Designing an antibody against a bacterial DUF721 protein

The target is a DUF721 domain-containing protein from bacteria, and the sequence used here may cover just one domain of it. The binding site is mostly helical, with a few loop residues, and it mixes hydrophobic side chains with charges of both signs.

The target sequence: MSSDKNINPLNQLVEQFAASRGLTELYILGEIQYYWEDLLGKAFAKQVQAIRLKDKKLYLTTQSASHRMELEIRKNEIKDLINAKIGKGIVVSEVVIR

The binder is an antibody Fv, made of paired heavy-chain and light-chain variable domains, and it starts as: VH: QVQLKQSDAELVKPGASVKISCKASGYTFTGYTMHWVKQKPEQGLDWIGYIFPQNDLIKYNEKFKDKVTLTADKSSSTASMHLNSLTSEDSAVYFCKRKERHLDYWGQGTTLTVSS VL: DILMTQSHKFMSTSVGDRVSITCKASQDIDDDLAWYQQKPGRSPKVLIYSASNRETGVPDRFTGSGSGTDFTLTISNVQSEDLTDYFCQQEDFQVLTFGVGTKLELK

This is the structural model for those sequences.
């Protein structure tokens, strides 16, 4: 087991299983959700949720008008941080706010 | 064991450029941001910026964007900070640090002295 | 941008005393706050993460508290080696912001 605590320690096994079942988008969404707070901070992460990944579109939701505006401004930063962290090229090409 | 080993102290002349390096070991270099921090005597810590070595995603503190260039070499697991057009205001200790949730690792610091 | 304010740059205390160092965020950061100790000539060392969790190897006399905007580092039974600098830090989208620091000095 890797000693690197910030890397999801079970991701290799789960990734292989997801790929064998054609569920790669659900696996990647799970990875995004696992790292969500670490990448964006707890305060923001509590108010904005990643709910779906489909065709490289990451769907986010929030109940807050102020956070909705912050999301519009920070879409590209969120996308770039996620793609860097996941490390599998461009897994998110667009952020969609619902 | 996570280790961040920085290059040796530098004594340089005003107007010159310098590169400070940070060699990482004991973890997956590409999986984490590498941050750089400046500390002048009796002044606090100033965040300079980060580089995400996986794809060279970089963010600079606006204060430093015209002074600093961050790079990462995946093959040697080495992050570097290039400082240009040095003045006495650049004299400081510079740290690299790995950002991770609650786990925190700092290089030993590199003292830069710009003599005028 | 989030500002971290440590209102006292210097604080005087005596060995054996109890001292509290404060840090205030300009907006709600939940518990996303770390406390650092830095001795002269050394790299900063994390004492407290997530506002109240003591890092491995940190003595029990160091206690963190607070959430939202107001945070406190309390040192009980101050030792001579504790007479050094303390910084709070928060992070927003990987951007690090440090308090200006508080130097703890012998009274």

Residues are numbered sequentially along each chain, not by an antibody scheme. Every structure and binding effect here is a computational prediction, with no experimental measurement behind it.

In the starting model, light-chain F93 in CDR-L3 lies against target L40, F44, I78 and L81, along with R74 and E77. Nearby, light-chain D30, D31 and D92 form salt bridges with target K46, K42 and R74, respectively. On the heavy chain, CDR-H2 covers the region around target A84, CDR-H1 reaches target D4, N6 and K85, and CDR-H3 meets target N6 and D38. Each candidate makes swaps in the working design, the best one so far, and is ranked against it.

The first candidate, light-chain D31Q + F93V, ranks far worse. Originally, D31 pairs with target K42 and the F93 ring spreads across the hydrophobic patch. Glutamine gives up the charge, and valine has much less reach than phenylalanine. Either loss could matter, but the variant has no reliable predicted placement on the target, so its new contacts are unknown.

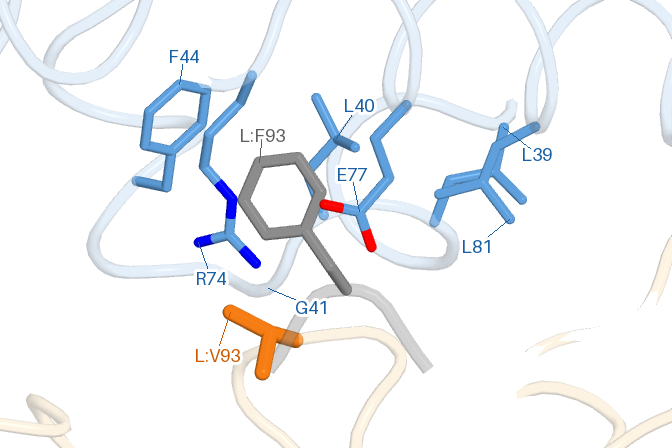
Light-chain F93V is laid onto the earlier pose, with the old side chain gray, the new one orange and target residues, including L40, F44 and L81, blue. Only one of the repeated predictions is pictured each time, with dashes for its possible hydrogen bonds; the discussion ignores those that don't recur across predictions.

Light-chain D30S + F93A also ranks far worse. Serine cannot reproduce the salt bridge from D30 to target K46, and alanine leaves only a methyl group where the ring meets target L40 and F44. Again the docking is uncertain. Both results fit a need for bulk at light-chain position 93, though neither tests it alone.

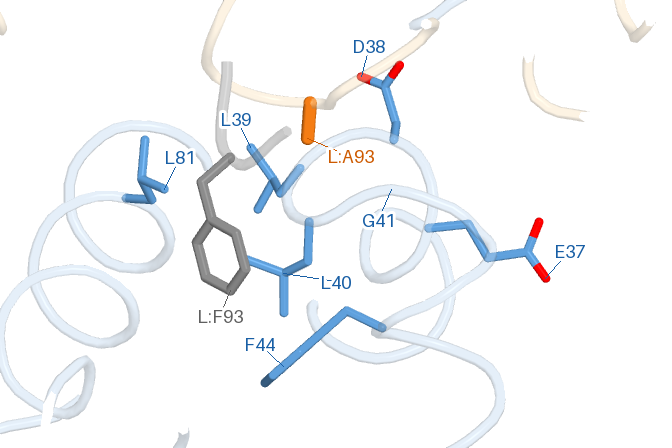
Light-chain F93A is overlaid on the earlier pose near target L39, L40, F44 and L81.

With light-chain D30Y + E91D, the design ranks far worse. Tyrosine puts a large neutral ring where D30 rests against target A43 and pairs with K46. E91 only grazes target D38, and aspartate keeps its charge on a shorter arm. The missing charge at position 30 is a plausible cause, but there is no dependable complex in which to check.

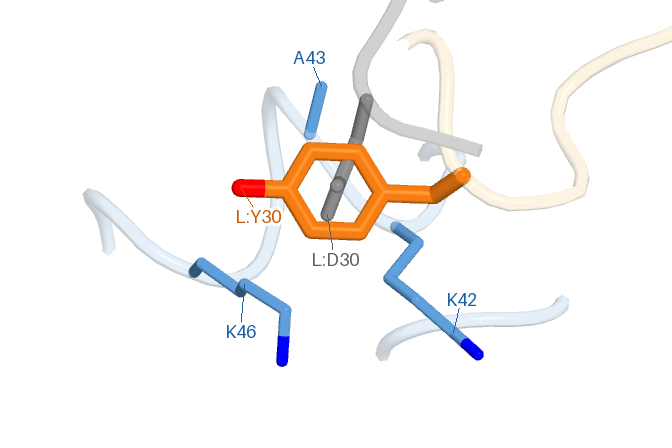
Light-chain D30Y is shown with target K42, A43 and K46.

Heavy-chain F52L + light-chain D32W ranks far worse, too. F52 in CDR-H2 lies against target A84 and K85, while D32 in CDR-L1 just brushes target G41 and K42. The variant cannot be placed with confidence. Leucine may be a poor substitute for the flat ring, or tryptophan may be too large for its spot.

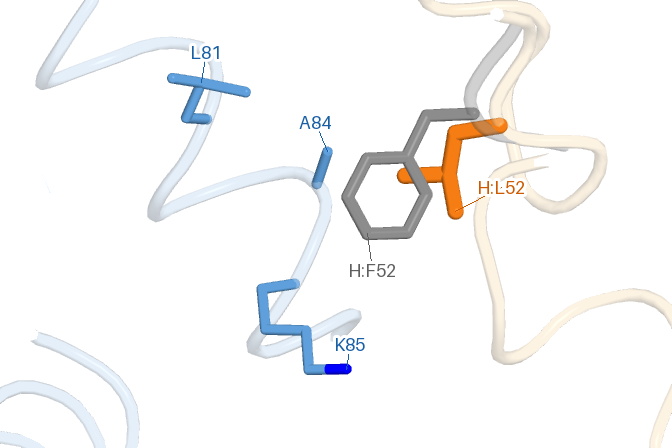
Heavy-chain F52L is laid onto the earlier pose beside target L81, A84 and K85.

The next candidate combines heavy-chain Q54Y + light-chain D31L and ranks far worse. Q54 sits against target A84 and G87, where a helix gives way to a loop, and tyrosine is bulkier and less flexible. Leucine, meanwhile, offers target K42 no countercharge. With the new arrangement unresolved, neither swap can be singled out.

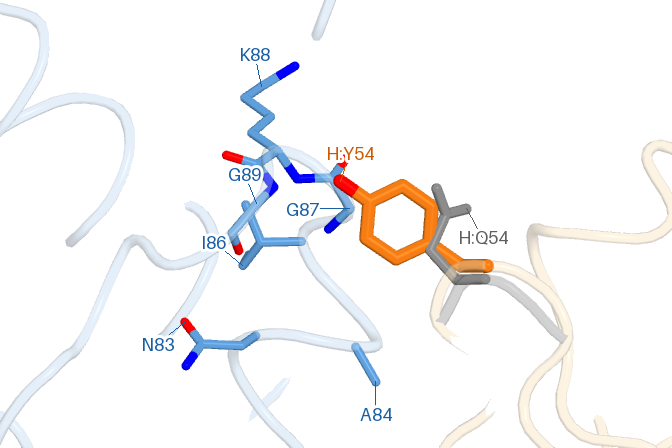
Heavy-chain Q54Y is superimposed on the earlier pose near target A84, I86, G87 and K88.

For heavy-chain G31I + light-chain D92S, the ranking is again far worse. G31 in CDR-H1 uses its backbone to hydrogen-bond with target K85, and a branched side chain could disturb a loop shape that glycine allows. Serine removes the charge with which D92 engages target R74. These are inferences from the old contacts, since no trustworthy new pose emerges.

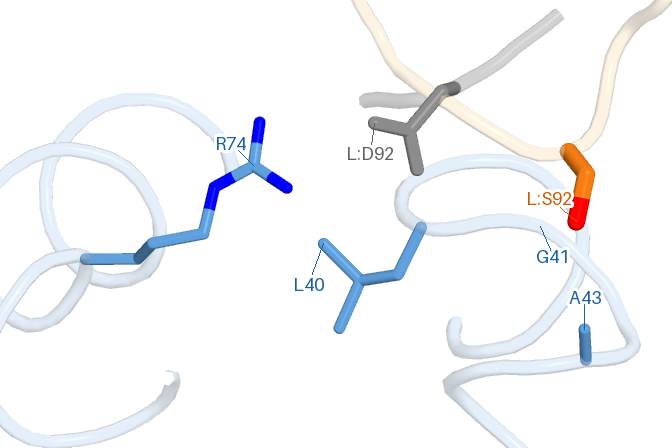
Light-chain D92S is laid onto the earlier pose with target L40, G41, A43 and R74.

Heavy-chain Y32H + light-chain D31L ranks far worse, leaving the starting sequence as the working design. Y32 hydrogen-bonds to target D4 and leans on D4 and N6, a distance the shorter histidine may not span. The variant's position on the target is unclear. It also gives up the acid facing target K42, as earlier losing candidates do, though always alongside another swap.

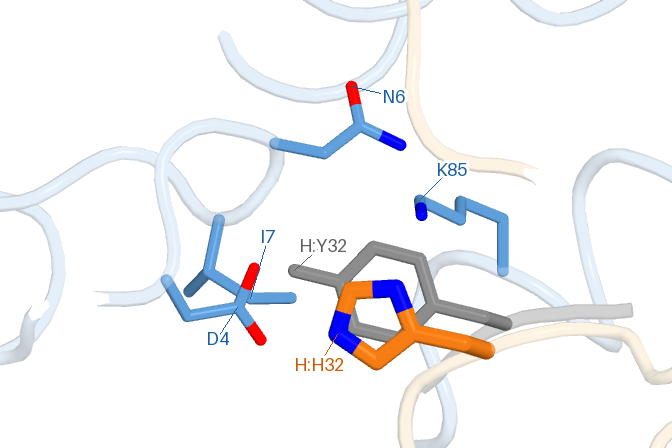
Heavy-chain Y32H is overlaid on the earlier pose near target D4, N6, I7 and K85.

Heavy-chain Q54R + light-chain S50Y ranks better. Where glutamine simply rests against target A84 and G87, arginine keeps the G87 contact and hydrogen-bonds to the backbone of A84 and K85. The end of a helix exposes carbonyl oxygens, which suit a long, positively charged donor. In CDR-L2, serine hardly reaches target K42, whereas tyrosine lies against it. Either gain may contribute, and both swaps enter the working design.

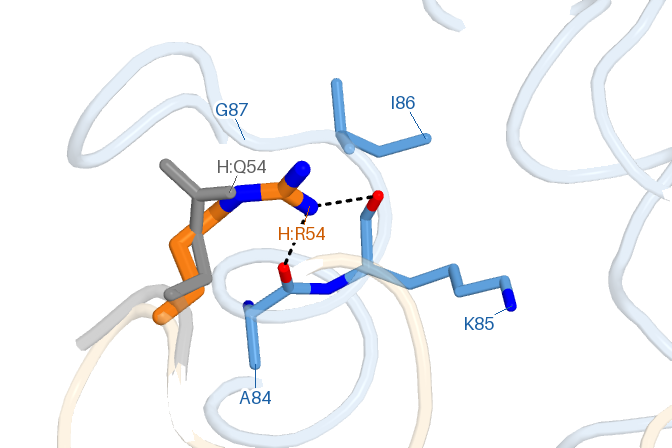
Heavy-chain Q54R is shown with target A84, K85, I86 and G87.

Built on that design, heavy-chain N55F + L103V ranks worse. N55 touches target A84, and phenylalanine extends the contact to N83, G89 and I90. Position 103 in CDR-H3 has no lasting target contact before or after. Elsewhere, the light chain gains contacts with target K42 and L40, while heavy-chain Y32 loses its packing against target N6. A wider footprint at position 55 is not enough, and the shorter valine may support its own loop less well.

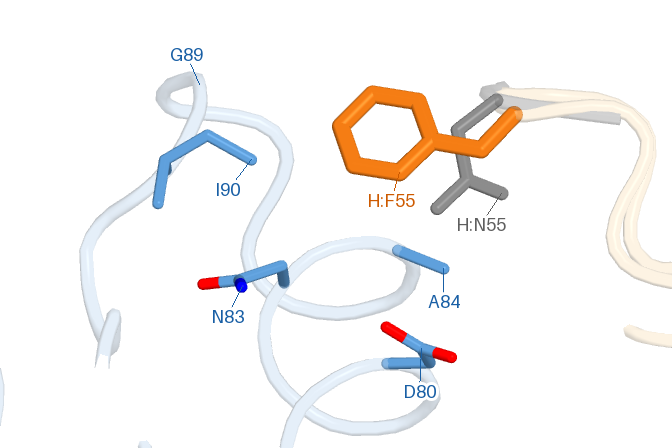
Heavy-chain N55F appears beside target N83, A84, G89 and I90.

The pair heavy-chain L103I + light-chain Y50D ranks worse. Aspartate trades the tyrosine's packing against target K42 for a salt bridge, and isoleucine makes only a glancing contact with target K5. Light-chain D31 gains packing against K42 as well. With light-chain D31 and D32 already near that lysine, another acid may be worth less than a ring, although the heavy-chain swap could also be responsible.

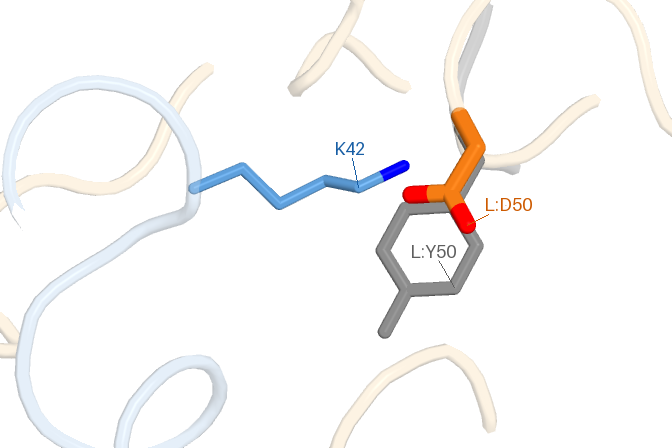
Light-chain Y50D is shown next to target K42.

Heavy-chain L57I + L103I likewise ranks worse. In the working design, L57 in CDR-H2 touches target D80 and L81. Isoleucine, which branches closer to the backbone, keeps only D80. Position 103 still has no consistent partner on the target, and heavy-chain K99 gains a hydrogen bond to the target D38 backbone. The lost hydrophobic contact, or a changed fit within the antibody, may outweigh that gain.

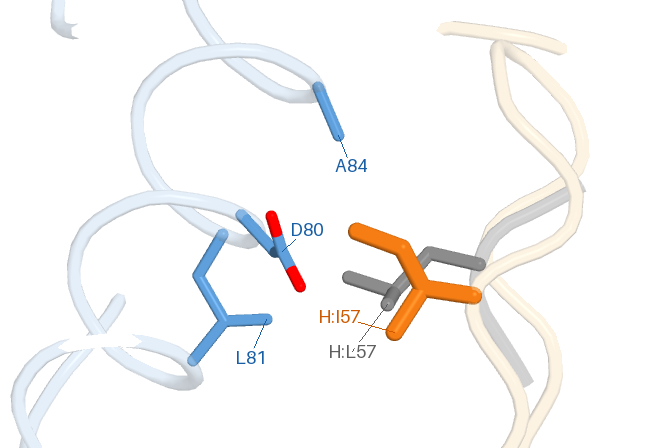
Heavy-chain L57I is drawn with target D80, L81 and A84.

With heavy-chain L103R + light-chain Y50N, the candidate ranks worse. Asparagine only skims target K42, giving up the tyrosine's packing. Arginine finds no stable target contact, and nearby heavy-chain R101 loses its hydrogen bond to the target Y34 backbone. Valine, isoleucine and arginine at position 103 all appear in weaker-ranking candidates, hinting that leucine helps shape CDR-H3, though none is tested alone.

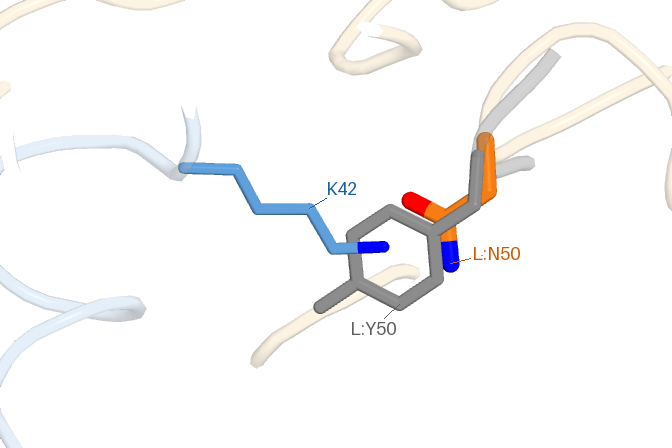
Light-chain Y50N appears beside target K42.

Heavy-chain E100H + light-chain I29T ranks better. E100 in CDR-H3 touches target N6 and forms a salt bridge with K85, but it also sits close to the negative charge of target D38. Histidine gives up the bridge, keeps N6, adds packing against target Y35 and hydrogen-bonds to D38. Replacing repulsion with a hydrogen bond is a plausible explanation. Light-chain position 29 only grazes target A43 with either residue, yet an indirect effect is possible, and light-chain F93 gains a backbone-to-backbone hydrogen bond with target L40. Both swaps are carried forward.

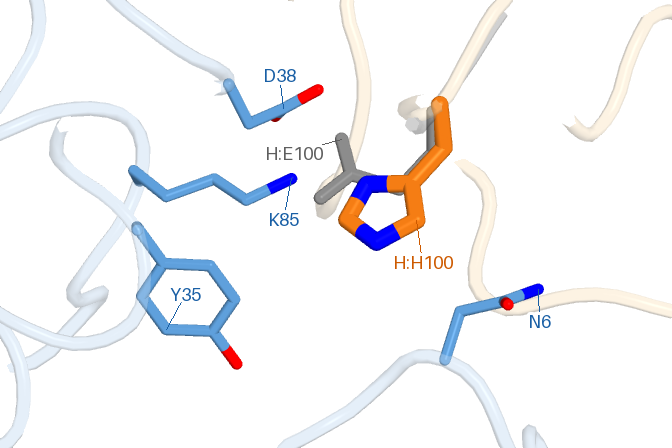
Heavy-chain E100H is shown with target N6, Y35, D38 and K85.

Against this updated working design, heavy-chain F52H + R54E ranks worse. Histidine touches target L81 and A84 in place of the phenylalanine's A84 and K85. Glutamate still meets target G87 but loses the hydrogen bonds to the A84 and K85 backbone, as expected of a side chain that cannot donate to carbonyls. Farther away, heavy-chain R101 exchanges its backbone hydrogen bond to target D38 for a salt bridge, and light-chain D30 and D32 lose contacts with target K42.

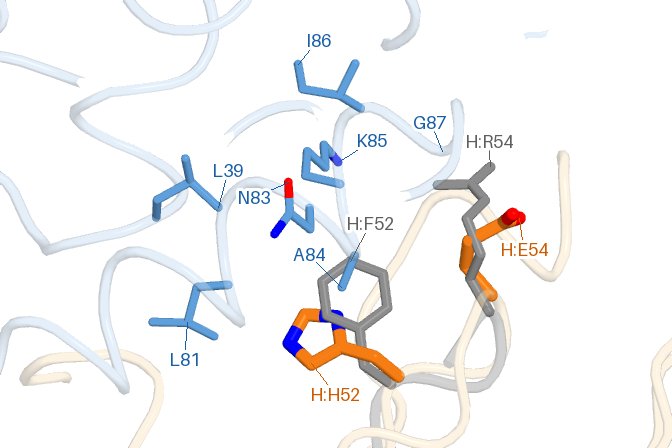
Heavy-chain R54E and F52H are drawn with target residues including L81, A84, K85 and G87.

Light-chain E91S + Q94M ranks far worse. Q94 in CDR-L3 hydrogen-bonds to the backbone of target D38 and L39. Methionine cannot do that and instead lies against target L39, L81 and K85, while position 91 moves its faint contact from target D38 to G41. The whole pose shifts. Heavy-chain G31 switches its hydrogen bond from target K85 to Y35, and heavy-chain Y32 and F52 come away from target N6 and A84. New hydrogen bonds from CDR-H1 do not appear to compensate, suggesting that the original CDR-L3 pair helps orient the antibody.

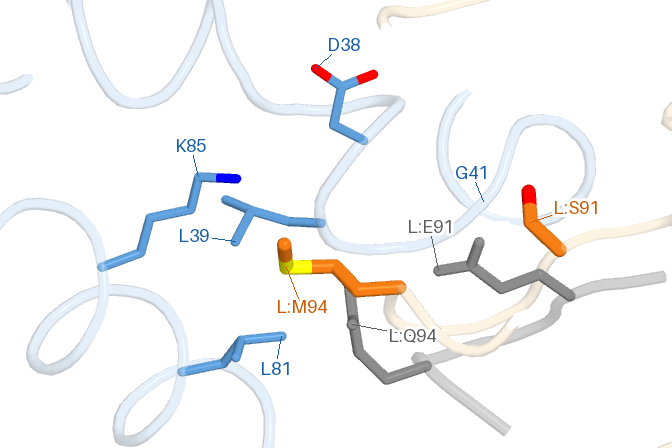
Light-chain Q94M and E91S are shown with target D38, L39, G41, L81 and K85.

Heavy-chain L57F + light-chain Y50Q also ranks far worse. Phenylalanine may be too bulky where leucine fits against target D80 and L81, and glutamine removes the ring beside target K42. The predicted complex is too uncertain to show what replaces those contacts, and neither swap is kept.

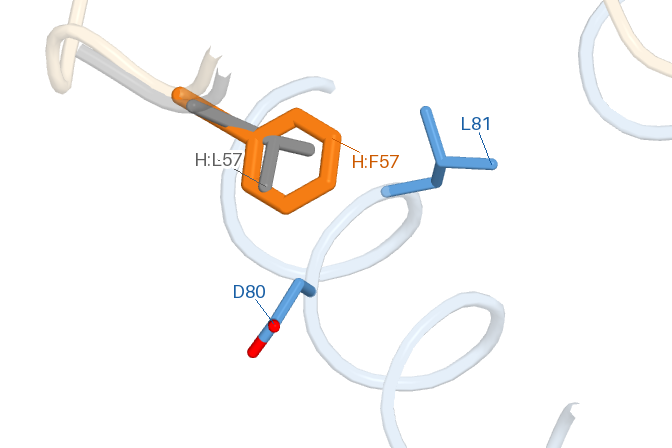
Heavy-chain L57F is laid onto the earlier pose beside target D80 and L81.

The best design overall carries heavy-chain Q54R + E100H and light-chain I29T + S50Y. It ranks far better than the start, and its interface is predicted with moderate confidence.

Its sequence: VH: QVQLKQSDAELVKPGASVKISCKASGYTFTGYTMHWVKQKPEQGLDWIGYIFPRNDLIKYNEKFKDKVTLTADKSSSTASMHLNSLTSEDSAVYFCKRKHRHLDYWGQGTTLTVSS VL: DILMTQSHKFMSTSVGDRVSITCKASQDTDDDLAWYQQKPGRSPKVLIYYASNRETGVPDRFTGSGSGTDFTLTISNVQSEDLTDYFCQQEDFQVLTFGVGTKLELK

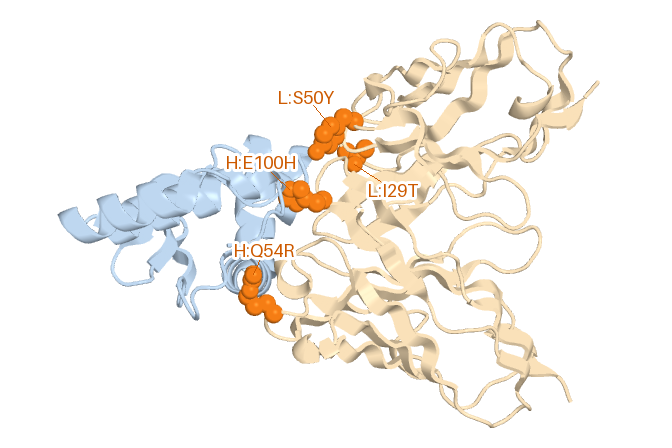
The whole final complex has the target in pale blue and the binder in pale orange, with side chains that differ from the start as orange spheres.

Because the swaps come in pairs, the preference at any one position is an inference. On the light chain, the predictions favor a large aromatic at 93 against target L40, F44 and I78, and glutamine at 94 to hydrogen-bond with the target D38 and L39 backbone. They also favor aspartates at 30 to 32 around target K42 and K46, with tyrosine at 50 lying against K42.

On the heavy chain, they favor a long hydrogen-bond donor such as arginine at 54 for the helix end at target A84 and K85, supported by phenylalanine at 52 and leucine at 57. Histidine at 100 suits target Y35 and D38, while glycine at 31 and tyrosine at 32 maintain the links to target K85 and D4.

The predictions argue against shrinking light-chain F93, neutralizing the CDR-L1 acids, removing the ring at light-chain 50, or placing an acid at heavy-chain 54 or 100. They also favor leaving heavy-chain L103 and light-chain E91 alone, even though these residues have little or no contact with the target.